Residue replacements in a nanobody against a Caudoviricetes helix-turn-helix protein

The target is a helix-turn-helix DNA binding domain protein from Caudoviricetes.

Target sequence: MSEFKLNIRTGNDAFTDPNEQSSDYARNQEIARILRKAADYIAEYGVGHQTLSILDQNGNRVGGYKLEES

Starting nanobody, numbered sequentially along the chain: EVQLVESGGRLVRTGGSLRLSCAASGYSISGFGMGWFRQAPGKEREVVAAISRSGGKTWYADSVKGRFTISRDNAKNTVYLQMNSLKPEDTAVYYCARVVPVVDDGEKTFEADYWGQGTQVTVSS

Computed backbone of the complex, before any changes:
Amino acid sequence: MSEFKLNIRTGNDAFTDPNEQSSDYARNQEIARILRKAADYIAEYGVGHQTLSILDQNGNRVGGYKLEES
Amino acid sequence: EVQLVESGGRLVRTGGSLRLSCAASGYSISGFGMGWFRQAPGKEREVVAAISRSGGKTWYADSVKGRFTISRDNAKNTVYLQMNSLKPEDTAVYYCARVVPVVDDGEKTFEADYWGQGTQVTVSS
Repeated sequence: MSEFKLNIRTGNDAFTDPNEQSSDYARNQEIARILRKAADYIAEYGVGHQTLSILDQNGNRVGGYKLEES
Repeated sequence: EVQLVESGGRLVRTGGSLRLSCAASGYSISGFGMGWFRQAPGKEREVVAAISRSGGKTWYADSVKGRFTISRDNAKNTVYLQMNSLKPEDTAVYYCARVVPVVDDGEKTFEADYWGQGTQVTVSS
């Protein structure tokens, strides 16, 4: 059985706004930005069985995505 | 089951041209981006060129830009690399692979799977 999986770790500075009381907005925006990019790459290049890296806006790897066989 | 088979590598003179082919079996390349990598003796494998599933986007390493052209023929399940104005530093084993850009890297770094066996290109002076 094939399953698409995507994970994002949101605990680093790319998901915060130091100038605001709460980082909720910044976290939500960075997640959304990443998902839009990943969707575009999946549509244009496909997805395979190796984990494909996800970087945050600062260049740090925060997760990945792949097709997983069970 | 999935196989990528590179061919066309040979000895050529500086300034010459060569066309490499990569035949895929066990899957249809029409759904995937494809690319070429190369590895010179004593060096790490490096990405040379990449092409999106539709062929609408291409990417080239600076060292080959203007000299190399990647193309694909989805009906033949084949990817090509046209290499012109060859230089001795182009000497390497060339590998075909299925590729995807790393998210949020500006399409400058590619990850790959399903490597072929490679084809040797040697450029003599």

Every structure and outcome below reflects a computed prediction of the interface, and none is a laboratory measurement.

The first mutant carries E111->L in CDR3 of the binder, where the glutamate lies against target L52 and S53 and hydrogen bonds to the backbone and side chain of S53. The replacement is predicted to be deleterious relative to the starting design. No reliable arrangement of the complex emerges. Leucine cannot form side-chain hydrogen bonds, so the loss of a polar link to this target strand is a plausible cause.

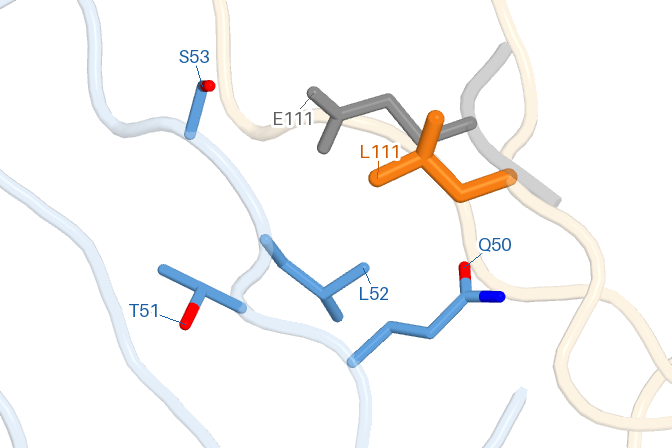
E111->L beside target Q50, T51, L52 and S53, with the old side chain in gray, the new one in orange and target residues in blue. Each close-up shows one of several predicted models, with close polar atoms joined by dashes; the text counts only contacts that most of the models share.

V102->D alters a CDR3 valine that rests on target S53 and L55. Predicted binding is reduced, and the nanobody cannot be placed with confidence. A carboxylate is probably a poor neighbor for the nonpolar side chain of target L55.

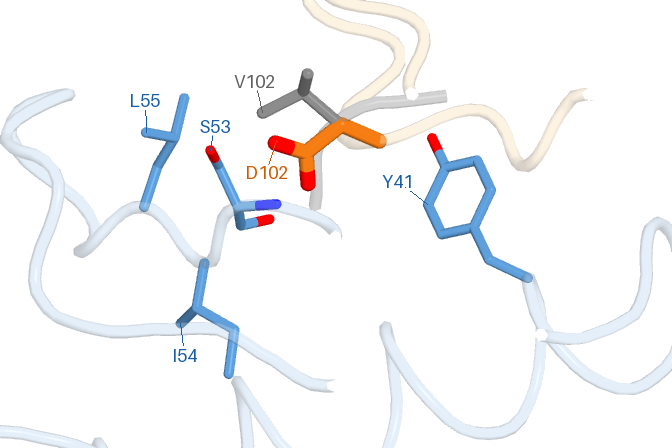
V102->D with target Y41, S53, I54 and L55.

P101->Y and D104->R are combined in CDR3. The proline sits against target Y41 and Y45, while the aspartate only grazes target R33, K37, Y41, L55 and D56. The pair is predicted to destabilize the complex, whose geometry becomes uncertain. Tyrosine may crowd the target rings or loosen the loop, and arginine may be repelled by target R33 and K37, but the two effects cannot be separated.

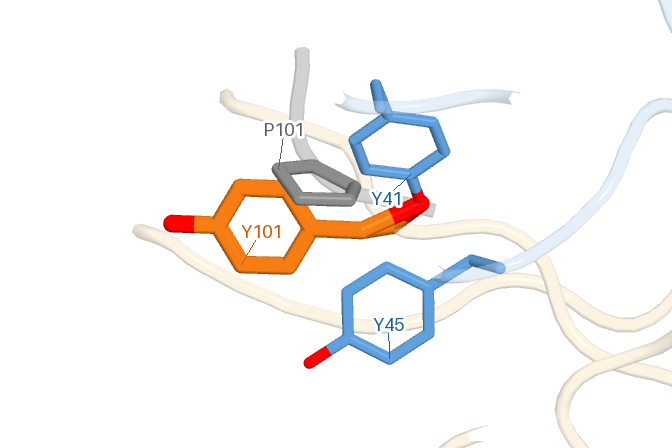
P101->Y with target Y41 and Y45.

The next mutant joins R53->E in CDR2 with E111->D. Binder R53 contacts target E44 and shares a backbone hydrogen bond with it, and binder E111 bonds to target S53. This combination is predicted to impair binding, so the starting sequence remains the best design so far. No dependable bound structure is obtained. Repulsion from target E44 could contribute, as could an aspartate too short to reach S53.

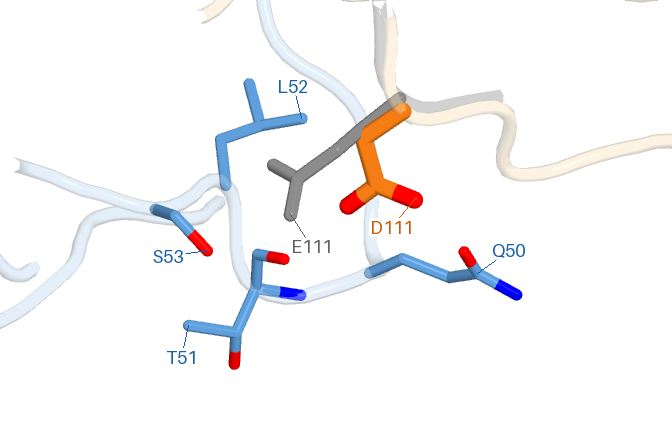
E111->D, overlaid on the earlier design's pose, with target Q50, T51, L52 and S53.

V103->L enlarges a CDR3 residue that sits between helix and strands, among target A38, Y41, I54 and Y65, with backbone hydrogen bonds to target S53 and L55. Predicted binding is essentially unchanged, and the replacement is not kept. Leucine retains the packing and also reaches target K37, which gains a salt bridge with binder D104. The backbone bonds are no longer seen, however, and binder V102 leaves target S53, so gains and losses may cancel.

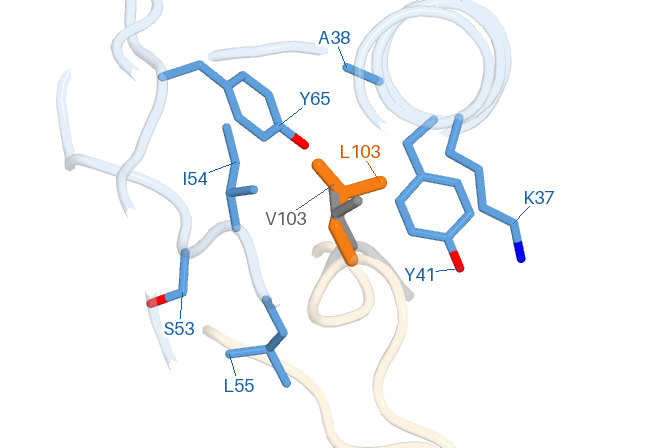
V103->L among target K37, A38, Y41, S53, I54, L55 and Y65.

S52->G in CDR2 is paired with F110->W in CDR3. The serine touches target E44 and Y45, and the phenylalanine also meets Y45. Together the replacements are predicted to be beneficial, and this mutant becomes the best design so far. Binder G52 has only marginal contact with those residues, while W110 lies against target Y45. The broader indole may cover the tyrosine better, and glycine may make room for the helix end, although this comparison does not apportion the gain.

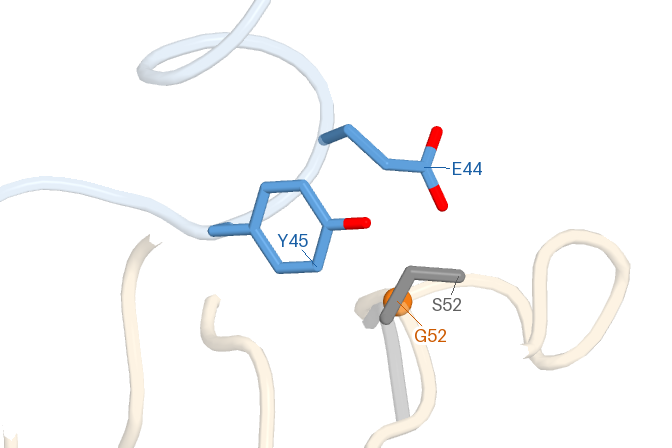
S52->G with target E44 and Y45.

On this new background, V99->F changes a CDR3 residue that only brushes target Y45. The mutant is predicted to destabilize the complex. Phenylalanine engages Y45 no better, but other contacts shift. Binder V103 trades target I34 for K37, binder E107 gains a hydrogen bond to target Y45, and the backbone of binder D104 loses its bond to target K37. The added bulk may therefore act indirectly, by reshaping the loop.

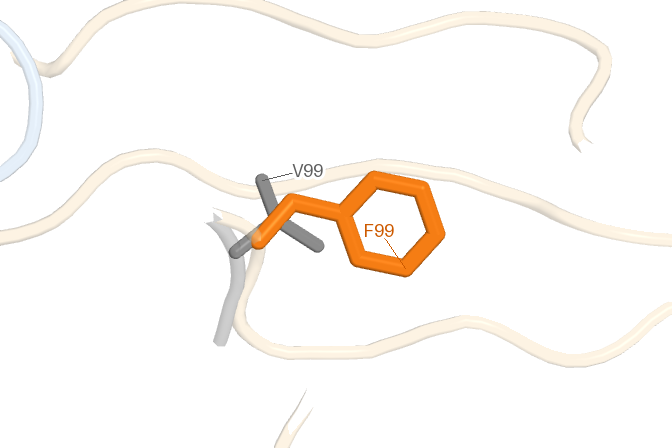
V99->F, with no target residue near enough to be drawn.

D104->Q and D105->S remove adjacent charges from CDR3. In the best design so far, binder D104 touches target L55 and bonds through its backbone to target R33 and K37, while binder D105 skims target R33, K37 and Q57. Predicted binding is improved, and both replacements are carried forward. Binder Q104 keeps the contacts with target K37 and L55, and S105 hydrogen bonds to the backbone of target Q57. That bond, or a lower cost of stripping water from neutral side chains, may explain the joint gain.

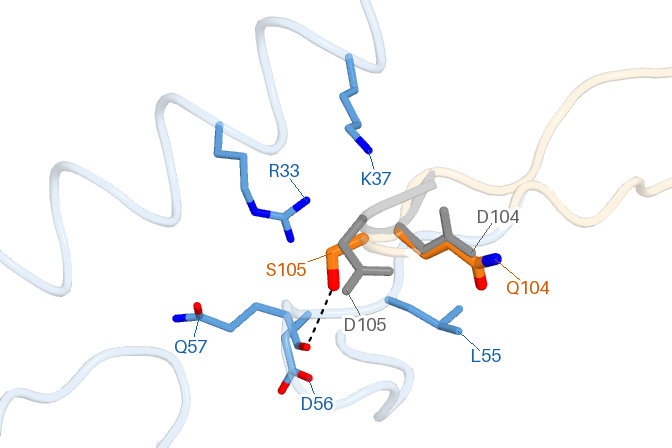
D104->Q and D105->S with target R33, K37, L55, D56 and Q57.

W110->F restores phenylalanine where the tryptophan lies against target Y45. The replacement is predicted to be strongly deleterious. The smaller ring hardly reaches Y45. Because binder G52 is still present, this mutant isolates the contribution of tryptophan in this background and suggests that its larger surface matters.

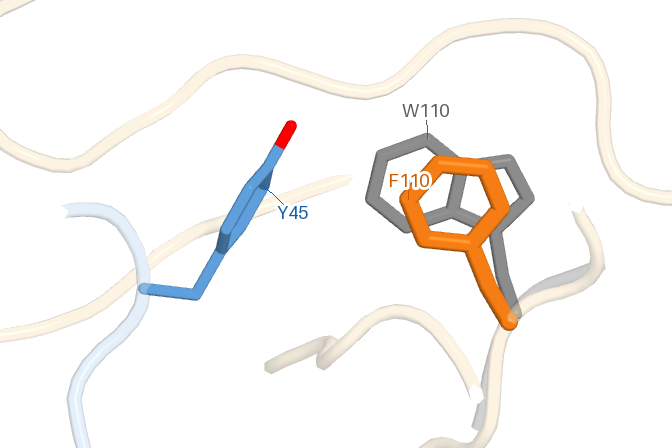
W110->F with target Y45.

V100->S places a small polar residue in CDR3 where valine contacts target Y45 and L52. Predicted binding is greatly improved, making this the best design so far. Serine keeps only the L52 contact, but binder V103 now reaches target K37 and binder K108 settles against target Y41. Removing the beta-branched valine, which restricts the backbone, may let the rest of the loop seat more closely.

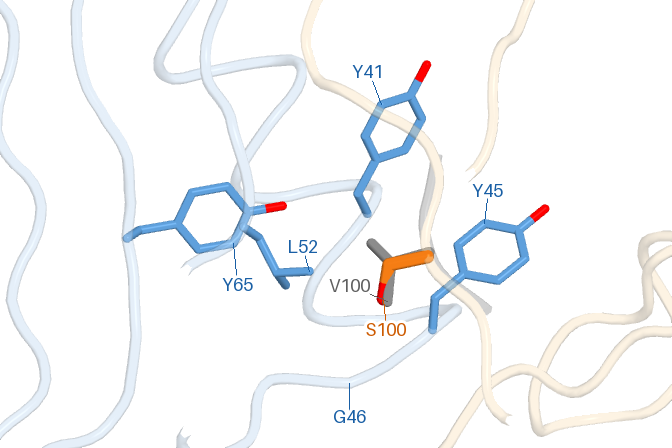
V100->S with target Y41, Y45, G46, L52 and Y65.

V102->T and V103->L are then made together. Binder V102 rests on target S53 and L55, and binder V103 is now surrounded by target I34, K37, A38, Y41, I54 and Y65. The pair is predicted to impair binding severely. Leucine preserves the packing and backbone bonds at its position, but threonine loses target S53 and binder K108 loses target Y41. The earlier neutrality of V103->L casts suspicion on the polar threonine, although leucine may be less well tolerated in the present loop.

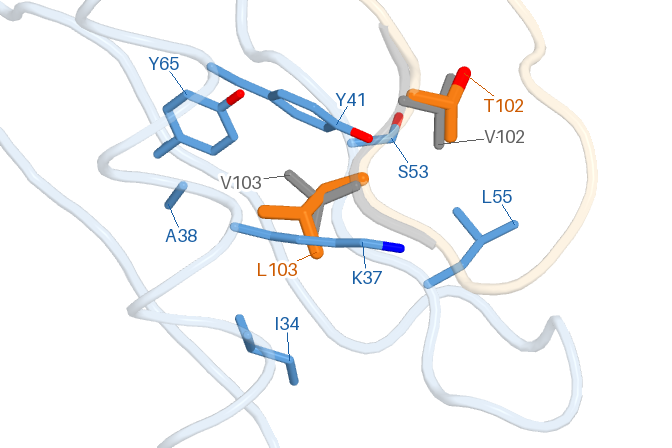
V102->T and V103->L with target I34, K37, A38, Y41, S53, L55 and Y65.

R98->Q and D113->S lie at opposite ends of CDR3, where the arginine has a glancing contact with target G48 and the aspartate leans on target Q50. The combination is predicted to be neutral and is not retained. Glutamine makes no persistent target contact, while serine hydrogen bonds to Q50. These charges appear dispensable, at least when removed together.

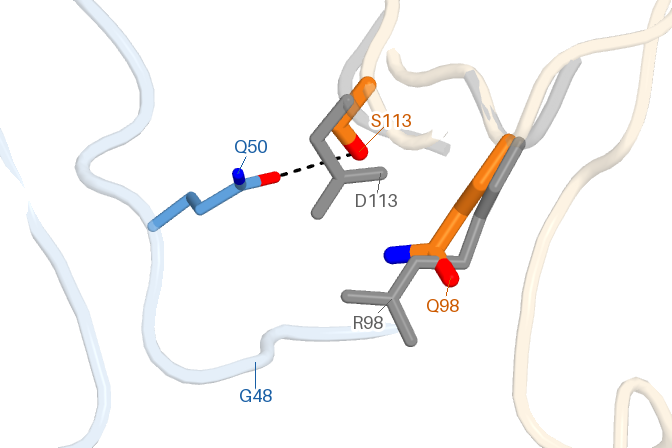
R98->Q and D113->S with target G48 and Q50.

Another mutant combines F32->S in CDR1 with R53->K in CDR2. The phenylalanine covers target loop residues G46 and V47, and the arginine contacts target E44 and bonds to it through its own backbone. Predicted binding is sharply reduced. Serine gives up the loop and merely skims target Y45, whereas lysine keeps the packing and the backbone-to-backbone bond with E44 but loses the other hydrogen bonding. Loss of nonpolar cover over target V47 is a likely cause, though the lysine may share responsibility.

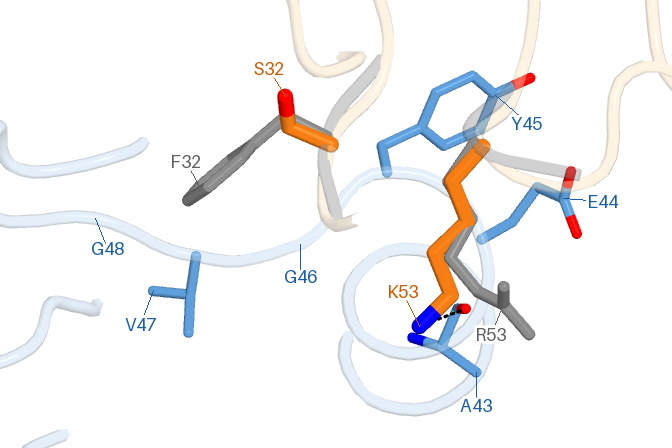
F32->S and R53->K with target A43, E44, Y45, G46, V47 and G48.

V103->L is next paired with Q104->D. The valine fills the space between target helix and strands, and the glutamine touches target L55 while its backbone bonds to target K37. These replacements are predicted to destabilize the complex. Aspartate forms a salt bridge with K37 in place of the glutamine's contacts, leucine lacks the contact with target Y65, and binder K108 leaves target Y41. An exposed salt bridge apparently does not repay the lost packing.

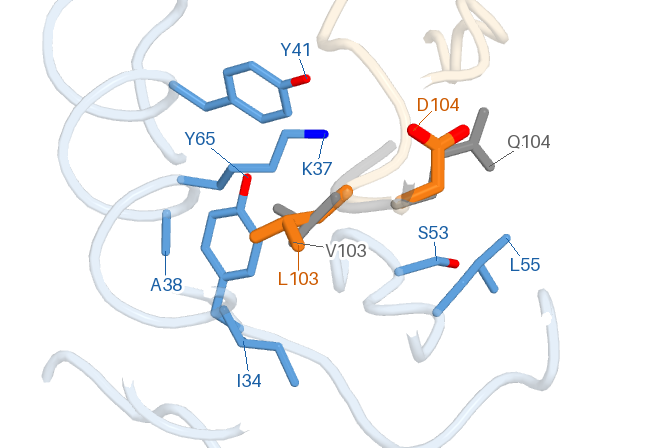
V103->L and Q104->D with target I34, K37, A38, Y41, S53, L55 and Y65.

G33->M in CDR1 accompanies R98->H. The glycine shares a backbone hydrogen bond with target Y45, and the arginine lies at the fringe of target G48. The result is predicted to be strongly deleterious, and the position of the nanobody is no longer well defined. A side chain at binder position 33 may block the close backbone approach to the helix end, although an effect of histidine is not excluded.

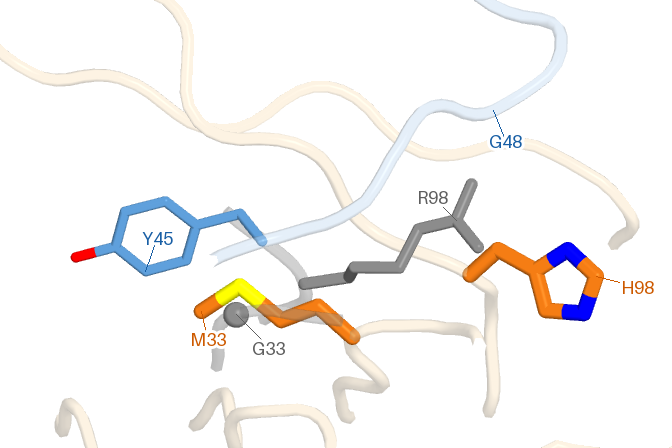
G33->M and R98->H with target Y45 and G48.

W110->M substitutes a flexible nonpolar chain for the indole that contacts target Y45. Predicted binding is reduced. Methionine makes little contact with Y45, binder V102 loses target S53, and binder K108 loses target Y41. As with phenylalanine, hydrophobicity alone seems insufficient without the breadth of tryptophan.

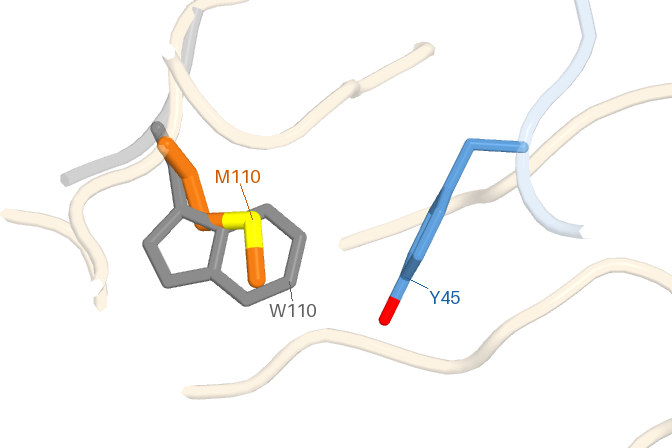
W110->M with target Y45.

Q104->D and W110->F return two positions to their starting residues, removing the glutamine beside target K37 and L55 and the tryptophan on target Y45. The mutant is predicted to destabilize the complex markedly. Aspartate still touches L55 and bonds through its backbone to target R33 and K37, but phenylalanine scarcely meets Y45, and binder K108 loses target Y41. W110->F alone caused a large predicted loss earlier and could account for much of this one.

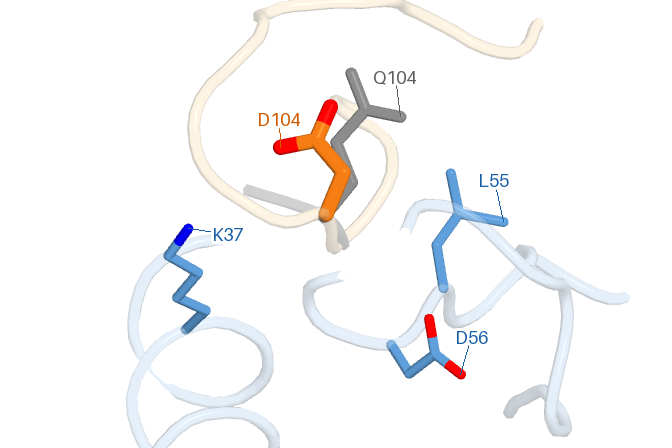
Q104->D with target K37, L55 and D56.

S100->F introduces a large aromatic residue where serine touches target L52. The replacement is predicted to be neutral, and serine is retained. Phenylalanine spreads across target Y45, G46, V47, G48 and L52, so additional contacts do not by themselves bring a gain. Since two such different residues perform alike, the drawback of valine here may be its branching more than its size or hydrophobicity.

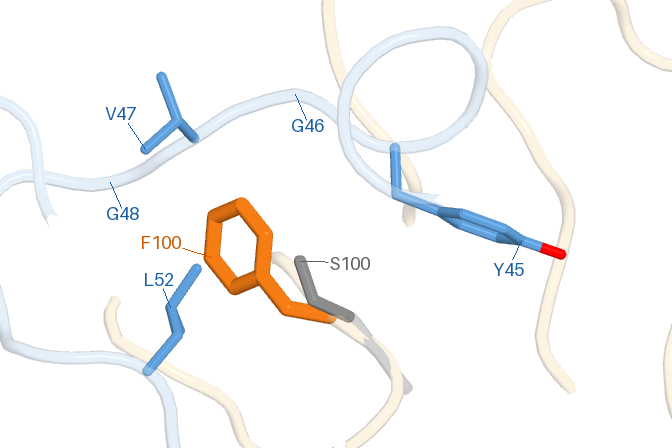
S100->F with target Y45, G46, V47, G48 and L52.

V102->L and A112->Y enlarge two CDR3 residues, the valine on target S53 and L55 and an alanine that only grazes target Q50. Predicted binding is greatly reduced. Leucine keeps S53 but loses L55, and tyrosine gains no real hold on Q50. Binder V103 and K108 also lose target K37 and Y41, respectively, which suggests that one or both larger side chains displace the loop.

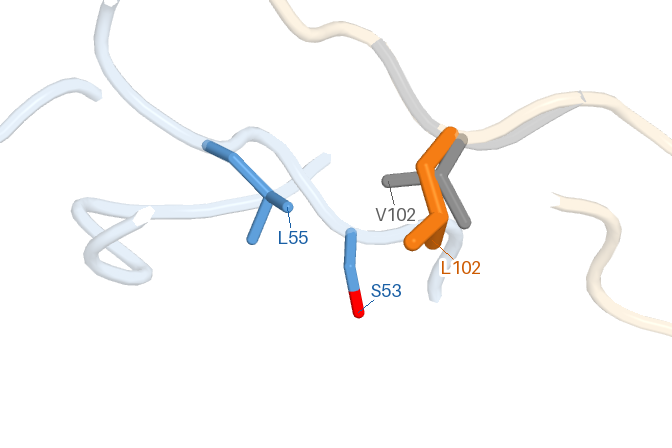
V102->L with target S53 and L55.

The best design overall carries S52->G, V100->S, D104->Q, D105->S and F110->W, and its predicted binding is greatly improved over that of the starting nanobody, with a confidently modelled interface.

Final sequence: EVQLVESGGRLVRTGGSLRLSCAASGYSISGFGMGWFRQAPGKEREVVAAIGRSGGKTWYADSVKGRFTISRDNAKNTVYLQMNSLKPEDTAVYYCARVSPVVQSGEKTWEADYWGQGTQVTVSS

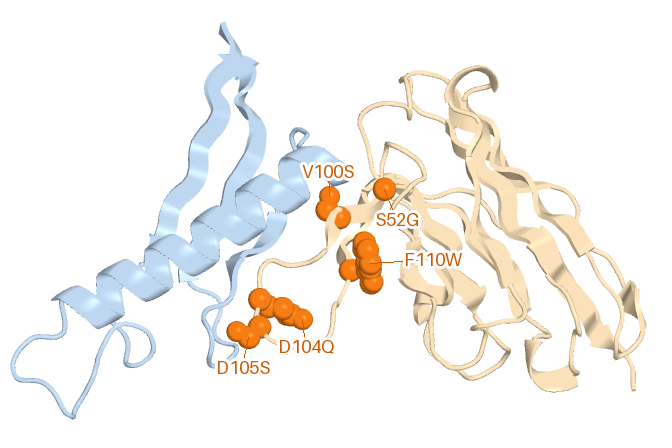
The whole final complex, with the target in pale blue, the binder in pale orange and side chains that differ from the start as orange spheres.

The predictions favor a binder whose CDR3 spans the target helix and the neighboring strand. Binder V103 is central, filling the space among target I34, K37, A38, Y41, I54 and Y65 while its backbone pairs with target S53 and L55. Beside it, the favored residues are a compact nonpolar V102 on target L55, P101 against target Y41 and Y45, and a glutamate at 111 that can hydrogen bond to target S53. The clearest individual preferences are for tryptophan at binder position 110, against target Y45, and for serine over valine at 100, where phenylalanine does about as well as serine. Neutral Q104 and S105 are favored as a pair over two aspartates. Outside CDR3, aromatic F32 of the binder covers the target loop, while the backbones of binder G33 and R53 hold target Y45 and E44.

The predictions disfavor phenylalanine or methionine at binder position 110, aspartate at 102, leucine at 111 and phenylalanine at 99. Replacements at 32, 33, 53 and 101, and threonine or leucine at 102, also warrant caution, although that evidence comes only from double mutants. An added salt bridge or broader contact is not enough to improve predicted binding, which appears to depend more on keeping the whole CDR3 loop closely seated.